Substitutions in a minibinder for holo-[acyl-carrier-protein] synthase

The target is holo-[acyl-carrier-protein] synthase from Actinomycetota, the enzyme that attaches a phosphopantetheine arm to acyl carrier protein. The site spans helices, strands and loops, with many charged side chains around small nonpolar patches.

Target sequence: MSGAVVLGVGVDLVHVPSFEQQLELAGSRFAGVFTPGERRDVADRAAGHGGGSGRHLAVRWAAKEALVKAWSASLFGEPPVMGDEALRQVEVVCDAWGRPRLRLLGAVATHLPDVETHLSLAHDADHALAYVLLTH

Starting binder, 89 residues: MSEEEMKRKAKEVVEEYVEEALSLDDEEELRKFEKVLKKEVNKKLGGEWNALAQRDEERGELIFNFYNDDYEVDLWYKEGIEVEFLDLR

A model of the two together, with the target as the first chain:
Amino acid sequence: MSGAVVLGVGVDLVHVPSFEQQLELAGSRFAGVFTPGERRDVADRAAGHGGGSGRHLAVRWAAKEALVKAWSASLFGEPPVMGDEALRQVEVVCDAWGRPRLRLLGAVATHLPDVETHLSLAHDADHALAYVLLTH
Amino acid sequence: MSEEEMKRKAKEVVEEYVEEALSLDDEEELRKFEKVLKKEVNKKLGGEWNALAQRDEERGELIFNFYNDDYEVDLWYKEGIEVEFLDLR
């Protein structure tokens, strides 16, 4: 029996200081891209370190963008299905040990019903990176 | 409509539907239930609201998220309902 079939791959790299600057300019409107669960997780992590929440949001932003890019790749030759509203409907969740996964919500989940997502996150210096593999 | 009124009406919607939400066993059922929530929140608050519902297994909570281009009301249920409001304008 064959293994999983790769549908698409997505990568996003975020320069954290630039992202934090955008957060300051956009104010609470930018917060609307993140789910309540993500905002709570980020707040908890920021409180534990005494620093800002910007880098924790940046890595989640990268993950959402990487998912959308992987989905876009899977649609090669076809028109896009959703616009920017998709970002709100891709959620980063973490287990008790901080291991991240993606959860698809709302219309995104409806469009991708039998898809598995695989997420890896990295950060170094001023950058956060997310890698997403979609499989069937 | 004021922030306080939006929070109150959103809480009323959740109070009516939380027991139904707790009985749902999987994400597919929650997705269908979201369509019901969307209709109800638009009925009570007016305008064009979206609705999401999520189960947070780690915290043992249900999360309800109502939003439009201008505002967001978030509600967490565990033993009672906690409400947060965001002005997105």
């Amino acid at each position: 029996m064959s293994g999983a079939v790769v549908l698409g791959v997505g990568v996003d790299l975020v320069h954290v200081p630039s992202f934090e600057q955008q957060l300051e300019l956009a104010g609470s409107r930018f917060a609307g891209v993140f789910t309540p669960g993500e905002r709570r997780d980020v707040a908890d992590r920021a409180a534990g370190h005494g620093g800002g929440s910007g880098r924790h949001l940046a890595v989640r932003w990268a993950a959402k963008e990487a998912l959308v890019k992987a989905w876009s790749a899977s649609l090669f030759g076809e028109p896009p299905v959703m616009g920017d509203e998709a970002l709100r409907q891709v959620e980063v969740v973490c287990d008790a040990w901080g291991r991240p996964r993606l959860r698809l919500l709302g219309a995104v989940a409806t469009h991708l019903p039998d898809v598995e997502t695989h997420l890896s996150l990295a950060h170094d210096a001023d950058h956060a990176l997310a890698y997403v593999l979609l499989t069937h | 409509m004021s922030e306080e009124e939006m929070k109150r009406k959103a809480k009323e919607v959740v109070e009516e539907y939380v027991e139904e939400a707790l009985s749902l066993d999987d994400e597919e059922e929650l997705r269908k239930f979201e369509k019901v929530l969307k209709k109800e929140v638009n009925k009570k608050l007016g305008g064009e609201w979206n609705a999401l519902a999520q189960r947070d297994e780690e915290r043992g909570e249900l999360i309800f998220n109502f939003y439009n281009d201008d505002y967001e009301v978030d509600l967490w249920y565990k033993e009672g309902i906690e409400v947060e409001f965001l002005d997105l304008r």

The binder's sheet covers target P36, while its acidic side chains pair with target R39, R40 and R88. All structures, and all judgments of stronger, weaker or unchanged binding, are computed rather than measured. Each design is compared with the reference, the best design so far, beginning with the starting binder.

1. What's the binding verdict on L88K? Result: Unfavorable, with weaker predicted binding. Binder loop residue L88 only grazes target S28, R29 and G32, and the lysine variant cannot be placed reliably. Repulsion from target R29 is a possible cause.

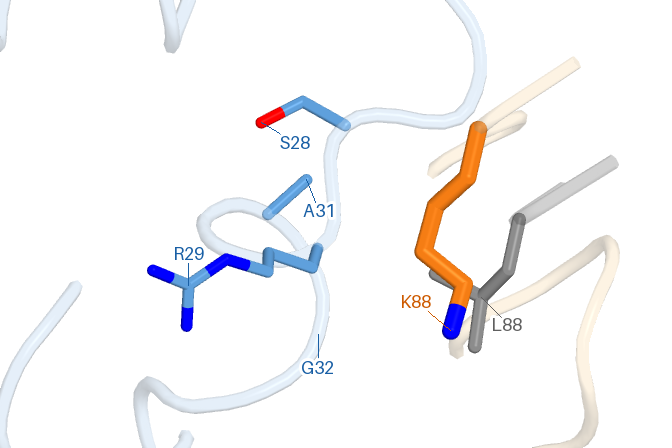
L88K beside target S28, R29, A31 and G32, with the old side chain gray, the new one orange and target residues blue. Here and below, any dashes link polar atoms that lie close in one sampled model; a bond that most other predictions lack is treated as absent in the text.

2. Does the design with E58L and L86I gain or lose affinity? Result: It gains predicted affinity and becomes the reference. In a binder loop, E58 lies against target D95 and A96 and hydrogen-bonds to the latter's backbone; L58 simply rests on A96. Removing a negative charge beside target D95 may outweigh the lost bond. Binder strand position 86 skims target R39 either way, and this design alone cannot divide the credit.

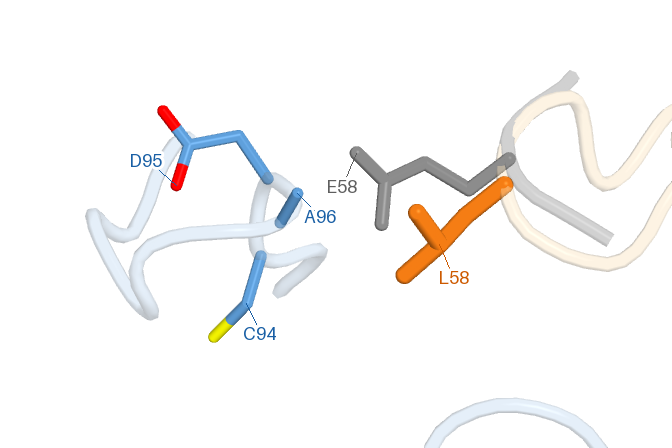
E58L beside target C94, D95 and A96.

3. Would I63E outcompete the reference for the target? Result: No, it is predicted to lose badly. I63, on the binder's second strand, sits against target P36. Glutamate keeps that contact but brings negative charge near target E91, which loses its hydrogen bond to binder Q54. Repulsion and a poor match to the nonpolar proline probably both contribute.

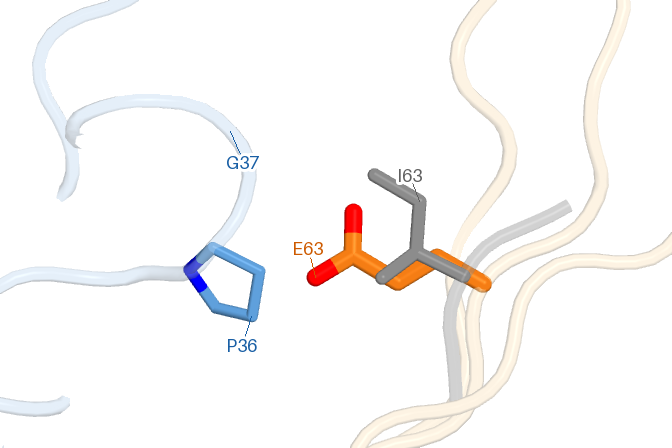
I63E beside target P36 and G37.

4. What's the verdict on I63T? Result: Unfavorable, with much weaker binding expected. Isoleucine's contact with target P36 gives way to an uncertain binding arrangement. Threonine is uncharged but smaller and more polar, which suggests that this position needs nonpolar bulk.

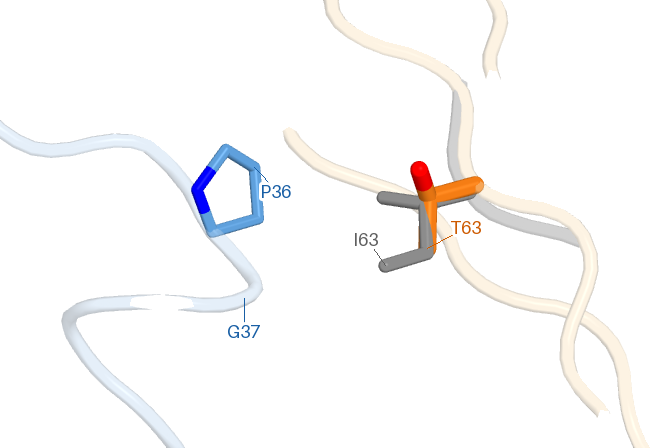
I63T beside target P36 and G37.

5. Does E27K gain or lose affinity? Result: It loses a great deal of predicted affinity. E27, on the binder's second helix, lies just within reach of target R103. Lysine could turn attraction into repulsion, although the variant has no dependable placement to confirm this.

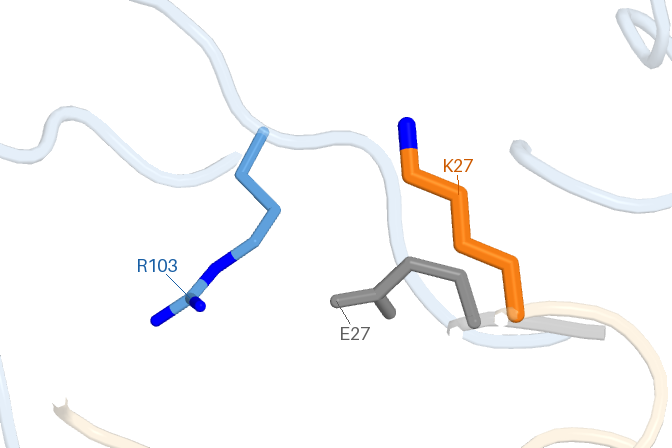
E27K, overlaid on the reference pose, beside target R103.

6. Would Q54D outcompete the reference? Result: No, it is expected to fall far behind. Q54, on the binder's first strand, hydrogen-bonds to target E91 and leans on target L105. The variant's position is unresolved, but aspartate is shorter and would plausibly repel that glutamate.

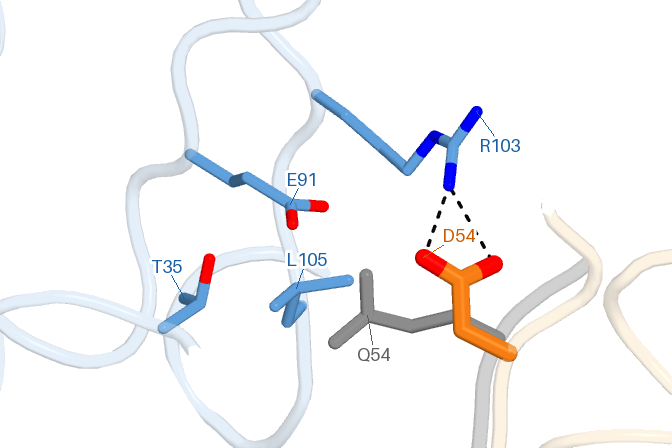
Q54D among target T35, E91, R103 and L105.

7. What's the verdict on E61H together with I63Q? Result: Unfavorable, with far weaker computed binding. On the binder's second strand, E61 forms a salt bridge with target R40 and I63 covers target P36. No trustworthy arrangement emerges for the variant. Losing the charge, making position 63 polar, or both could be responsible.

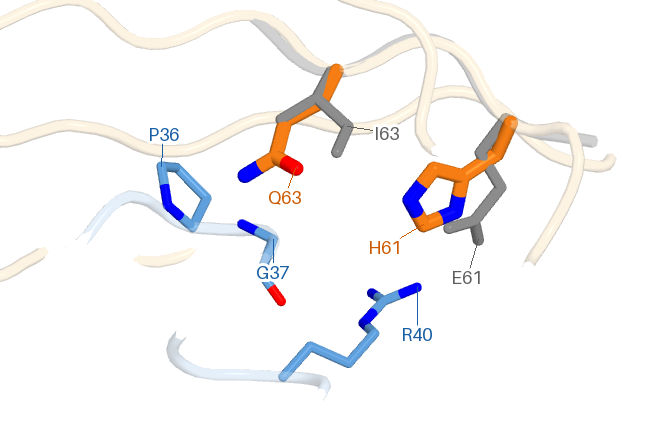
E61H and I63Q, overlaid on the reference pose, beside target P36, G37 and R40.

8. Does L88Q gain or lose affinity? Result: It loses predicted affinity. Binder L88 here brushes target S28, R29, G32 and R88, whereas glutamine brushes target A31 and G32. Neighboring binder D87 loses its backbone hydrogen bond to target S28, so leucine may help position the binder's tail.

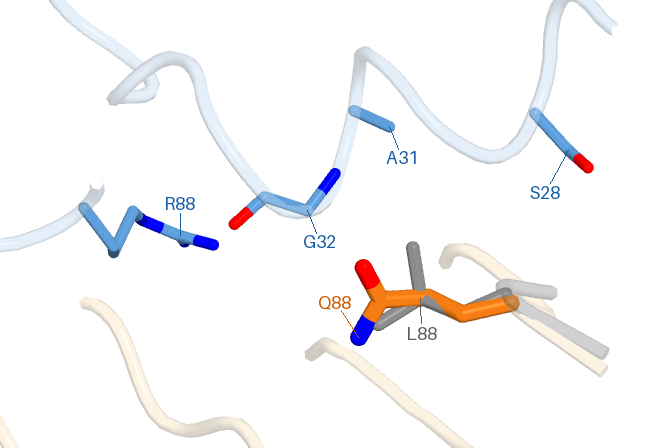
L88Q among target S28, A31, G32 and R88.

9. Would I63Y with E82Y outcompete the reference? Result: No, it is predicted to lose by a wide margin. Binder I63 meets target P36, and E82, on the binder's fourth strand, forms a salt bridge with target R40. The variant cannot be placed with confidence. One tyrosine may crowd the proline while the other removes a charge pair, but their effects cannot be separated.

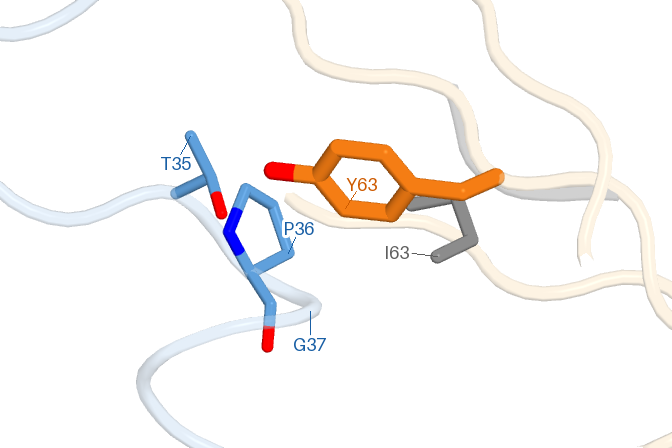
I63Y, overlaid on the reference pose, beside target T35, P36 and G37.

10. What's the binding verdict on W76F? Result: Favorable, with stronger predicted binding, so it joins E58L and L86I in the reference. On the binder's third strand, either ring lies against target P36 and R40. The smaller one may fit more comfortably, but the unchanged contacts do not explain the gain.

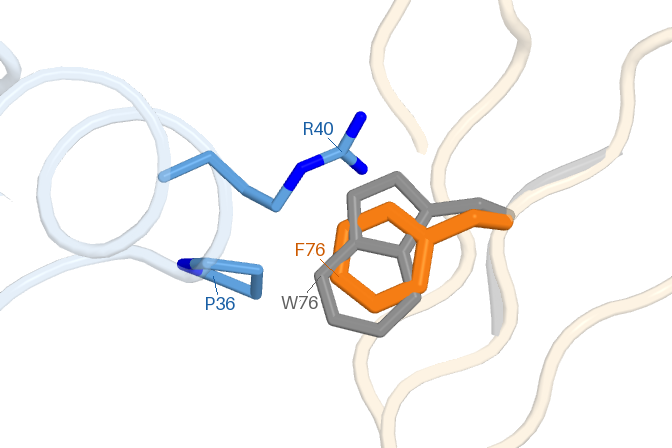
W76F beside target P36 and R40.

11. Does L88K gain or lose affinity on this newer reference? Result: It again loses predicted affinity. Binder L88 now makes a backbone hydrogen bond to target R29. Lysine instead rests on target A31, with its charge near target R88, a likely source of repulsion. Binder I86 gains contact with target R39, while binder Q54 loses contact with target L105.

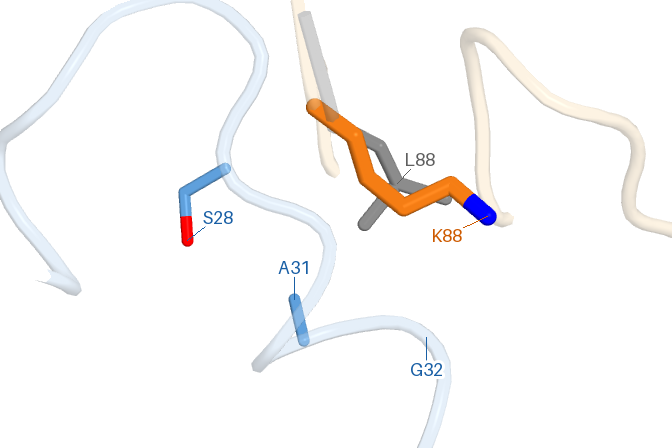
L88K beside target S28, A31 and G32, with the reference overlaid on the new pose.

12. Would R59Y with L88M outcompete the reference? Result: No, it is expected to bind far more weakly. Binder loop residue R59 forms salt bridges with target D41 and D44, despite lying against the positive target R40, and binder L88 has its backbone bond to target R29. The variant's placement is uncertain. Losing the salt bridges is a plausible cause, though methionine may contribute.

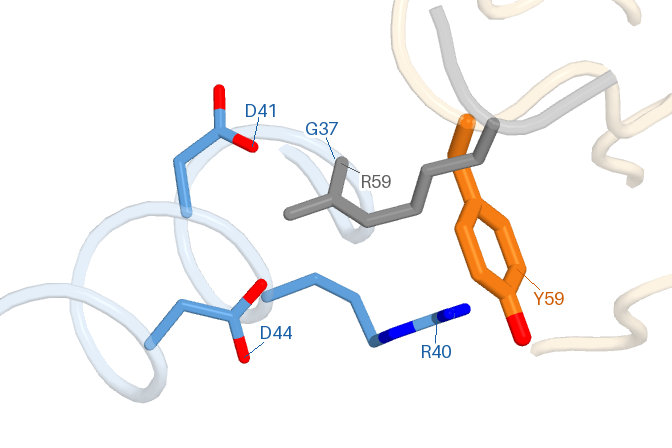
R59Y, overlaid on the reference pose, among target G37, R40, D41 and D44.

13. What's the verdict on E72Q? Result: Indifferent, with no real change predicted, so the reference keeps E72. This residue on the binder's third strand forms salt bridges with target R39 and R88. Glutamine hydrogen-bonds to target R88, while binder N65 loses its own bond to that arginine. A neutral polar partner apparently suffices.

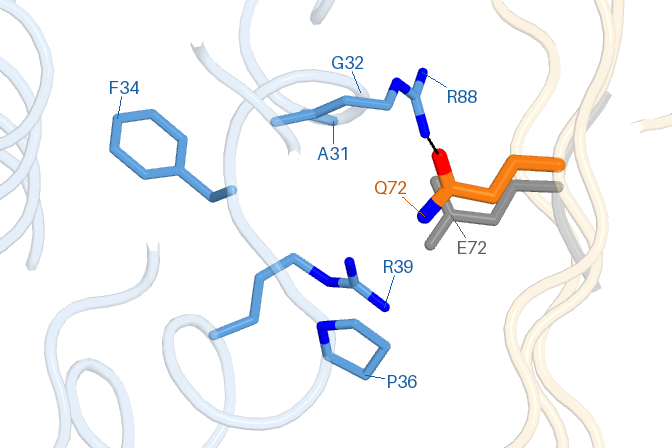
E72Q among target A31, G32, F34, P36, R39 and R88.

14. Does R31E with E72A gain or lose affinity? Result: Predicted affinity drops sharply. On the binder's second helix, position 31 trades faint contact with target L105 and G106 for faint contact with target A109. Binder A72 cannot form the salt bridges and only grazes target R88, and binder Q54 loses contact with target L105. Removing the arginines' polar partner may matter, but neither substitution is isolated.

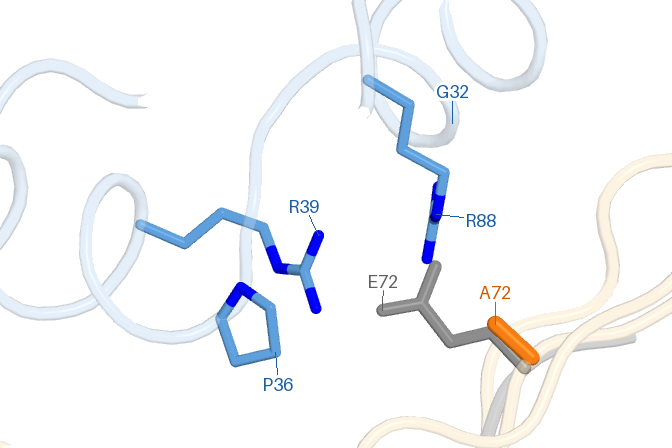
E72A among target G32, P36, R39 and R88.

15. Would L24F outcompete the reference? Result: Yes, it is predicted to, and it becomes the new reference. Neither residue at this binder loop position makes lasting contact with the target, and binder N65 loses its hydrogen bond to target R88. The contacts do not explain the gain; an effect on the binder's own structure is possible.

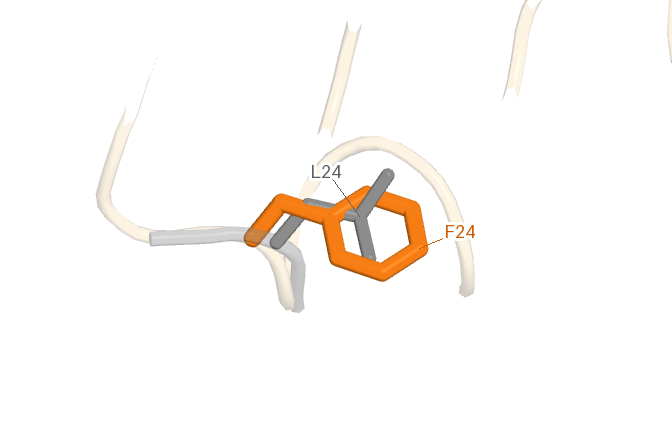
L24F, with no target residue close enough to be drawn.

16. What's the verdict on N65Y? Result: Unfavorable, with much weaker modelled binding. N65, on the binder's second strand, rests on target P36, and tyrosine reaches target T35 as well. The added contact does not account for the loss, though a large ring might disturb how the sheet sits.

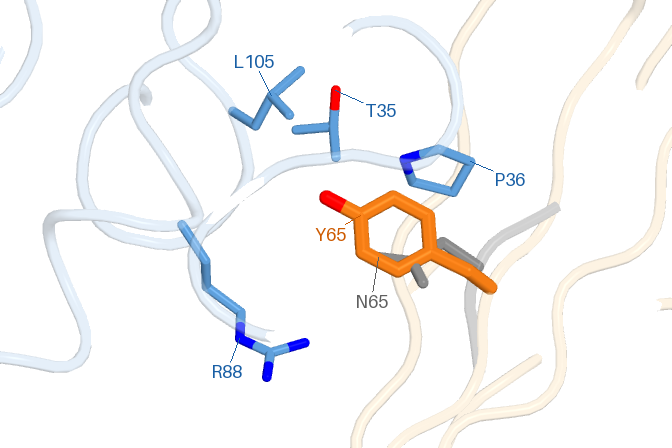
N65Y among target T35, P36, R88 and L105.

17. Does I86L gain or lose affinity? Result: Neither; predicted affinity is about the same, and I86 stays. On the binder's fourth strand, isoleucine skims target S28, A31 and R39, while leucine sits more firmly against the last two. Since this restores the starting residue, E58L probably supplies the gain in design 2.

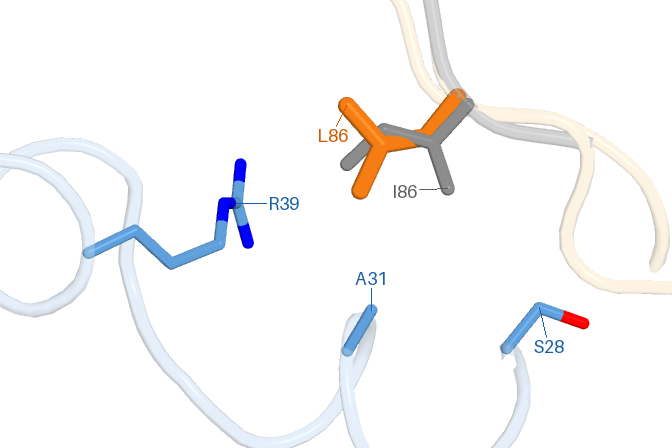
I86L beside target S28, A31 and R39.

18. Would I86T outcompete the reference? Result: No, it is predicted to lose heavily. Of isoleucine's light contacts, threonine keeps only target R39, although binder N65 regains its hydrogen bond to target R88. With leucine tolerated, the position seems to need a sizeable nonpolar side chain, perhaps partly to support the binder's fold.

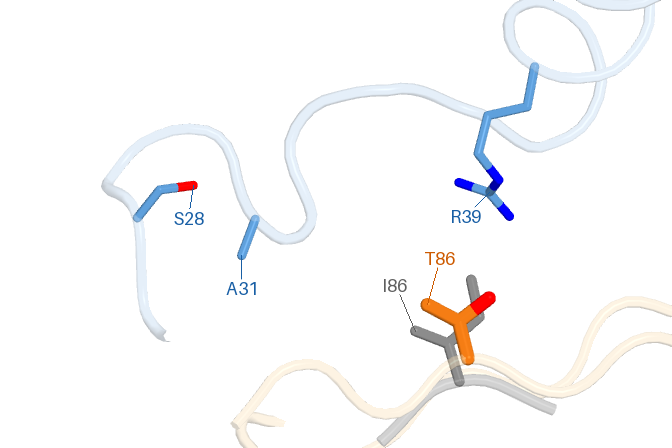
I86T beside target S28, A31 and R39.

19. What's the verdict on R31Y with E72R? Result: Unfavorable, with far weaker predicted binding. In the reference, binder R31 lies against target A109 and binder E72 pairs with target R39 and R88. The variant has no reliable placement. An arginine facing those arginines would probably be repelled, but the tyrosine's share is unknown.

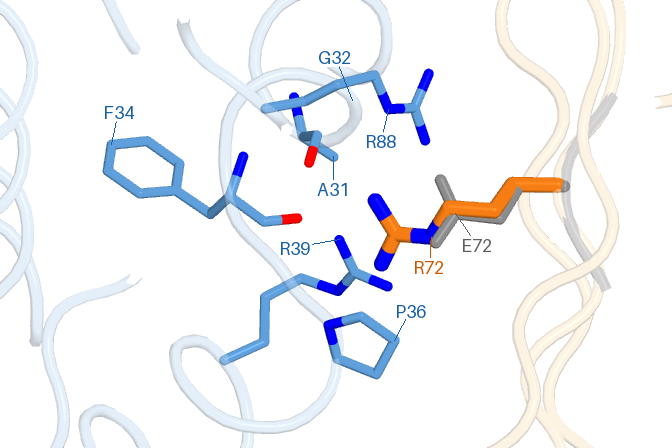
E72R, overlaid on the reference pose, among target A31, G32, F34, P36, R39 and R88.

The best overall is design 15, which carries L24F, E58L, W76F and L86I and is predicted to bind far better than the start, with a confidently modelled interface.

Final sequence: MSEEEMKRKAKEVVEEYVEEALSFDDEEELRKFEKVLKKEVNKKLGGEWNALAQRDELRGELIFNFYNDDYEVDLFYKEGIEVEFIDLR

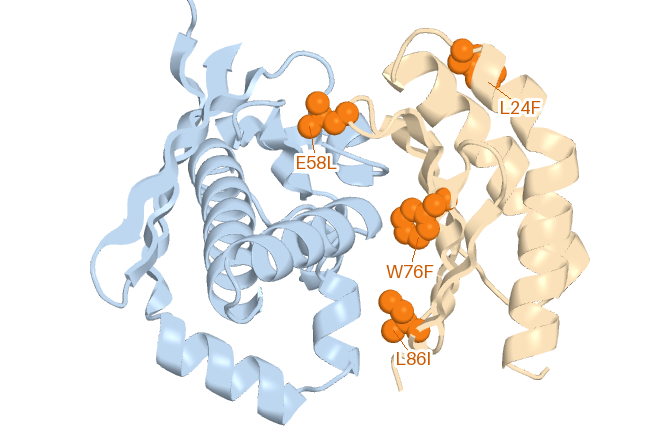
The final complex, with the target pale blue, the binder pale orange and side chains that differ from the start as orange spheres.

The predictions favor a binder that covers target P36 with closely fitting side chains: isoleucine at 63, asparagine over tyrosine at 65, and phenylalanine over tryptophan at 76. Around this patch they favor complementary charges, pairing binder E61 with target R40, binder D74 with target R39, binder R59 with target D41 and D44, and binder E27 with target R103. Binder position 72 accepts glutamate or glutamine opposite target R88, and position 54 prefers glutamine to aspartate near target E91 and L105.

At the binder's edges, the predictions favor leucine at 88 and probably at 58, isoleucine or leucine at 86, and, away from the target, phenylalanine at 24. They disfavor polar replacements at binder positions 63, 86 and 88, new acids near target E91, and new positive charges facing target R88 or R103.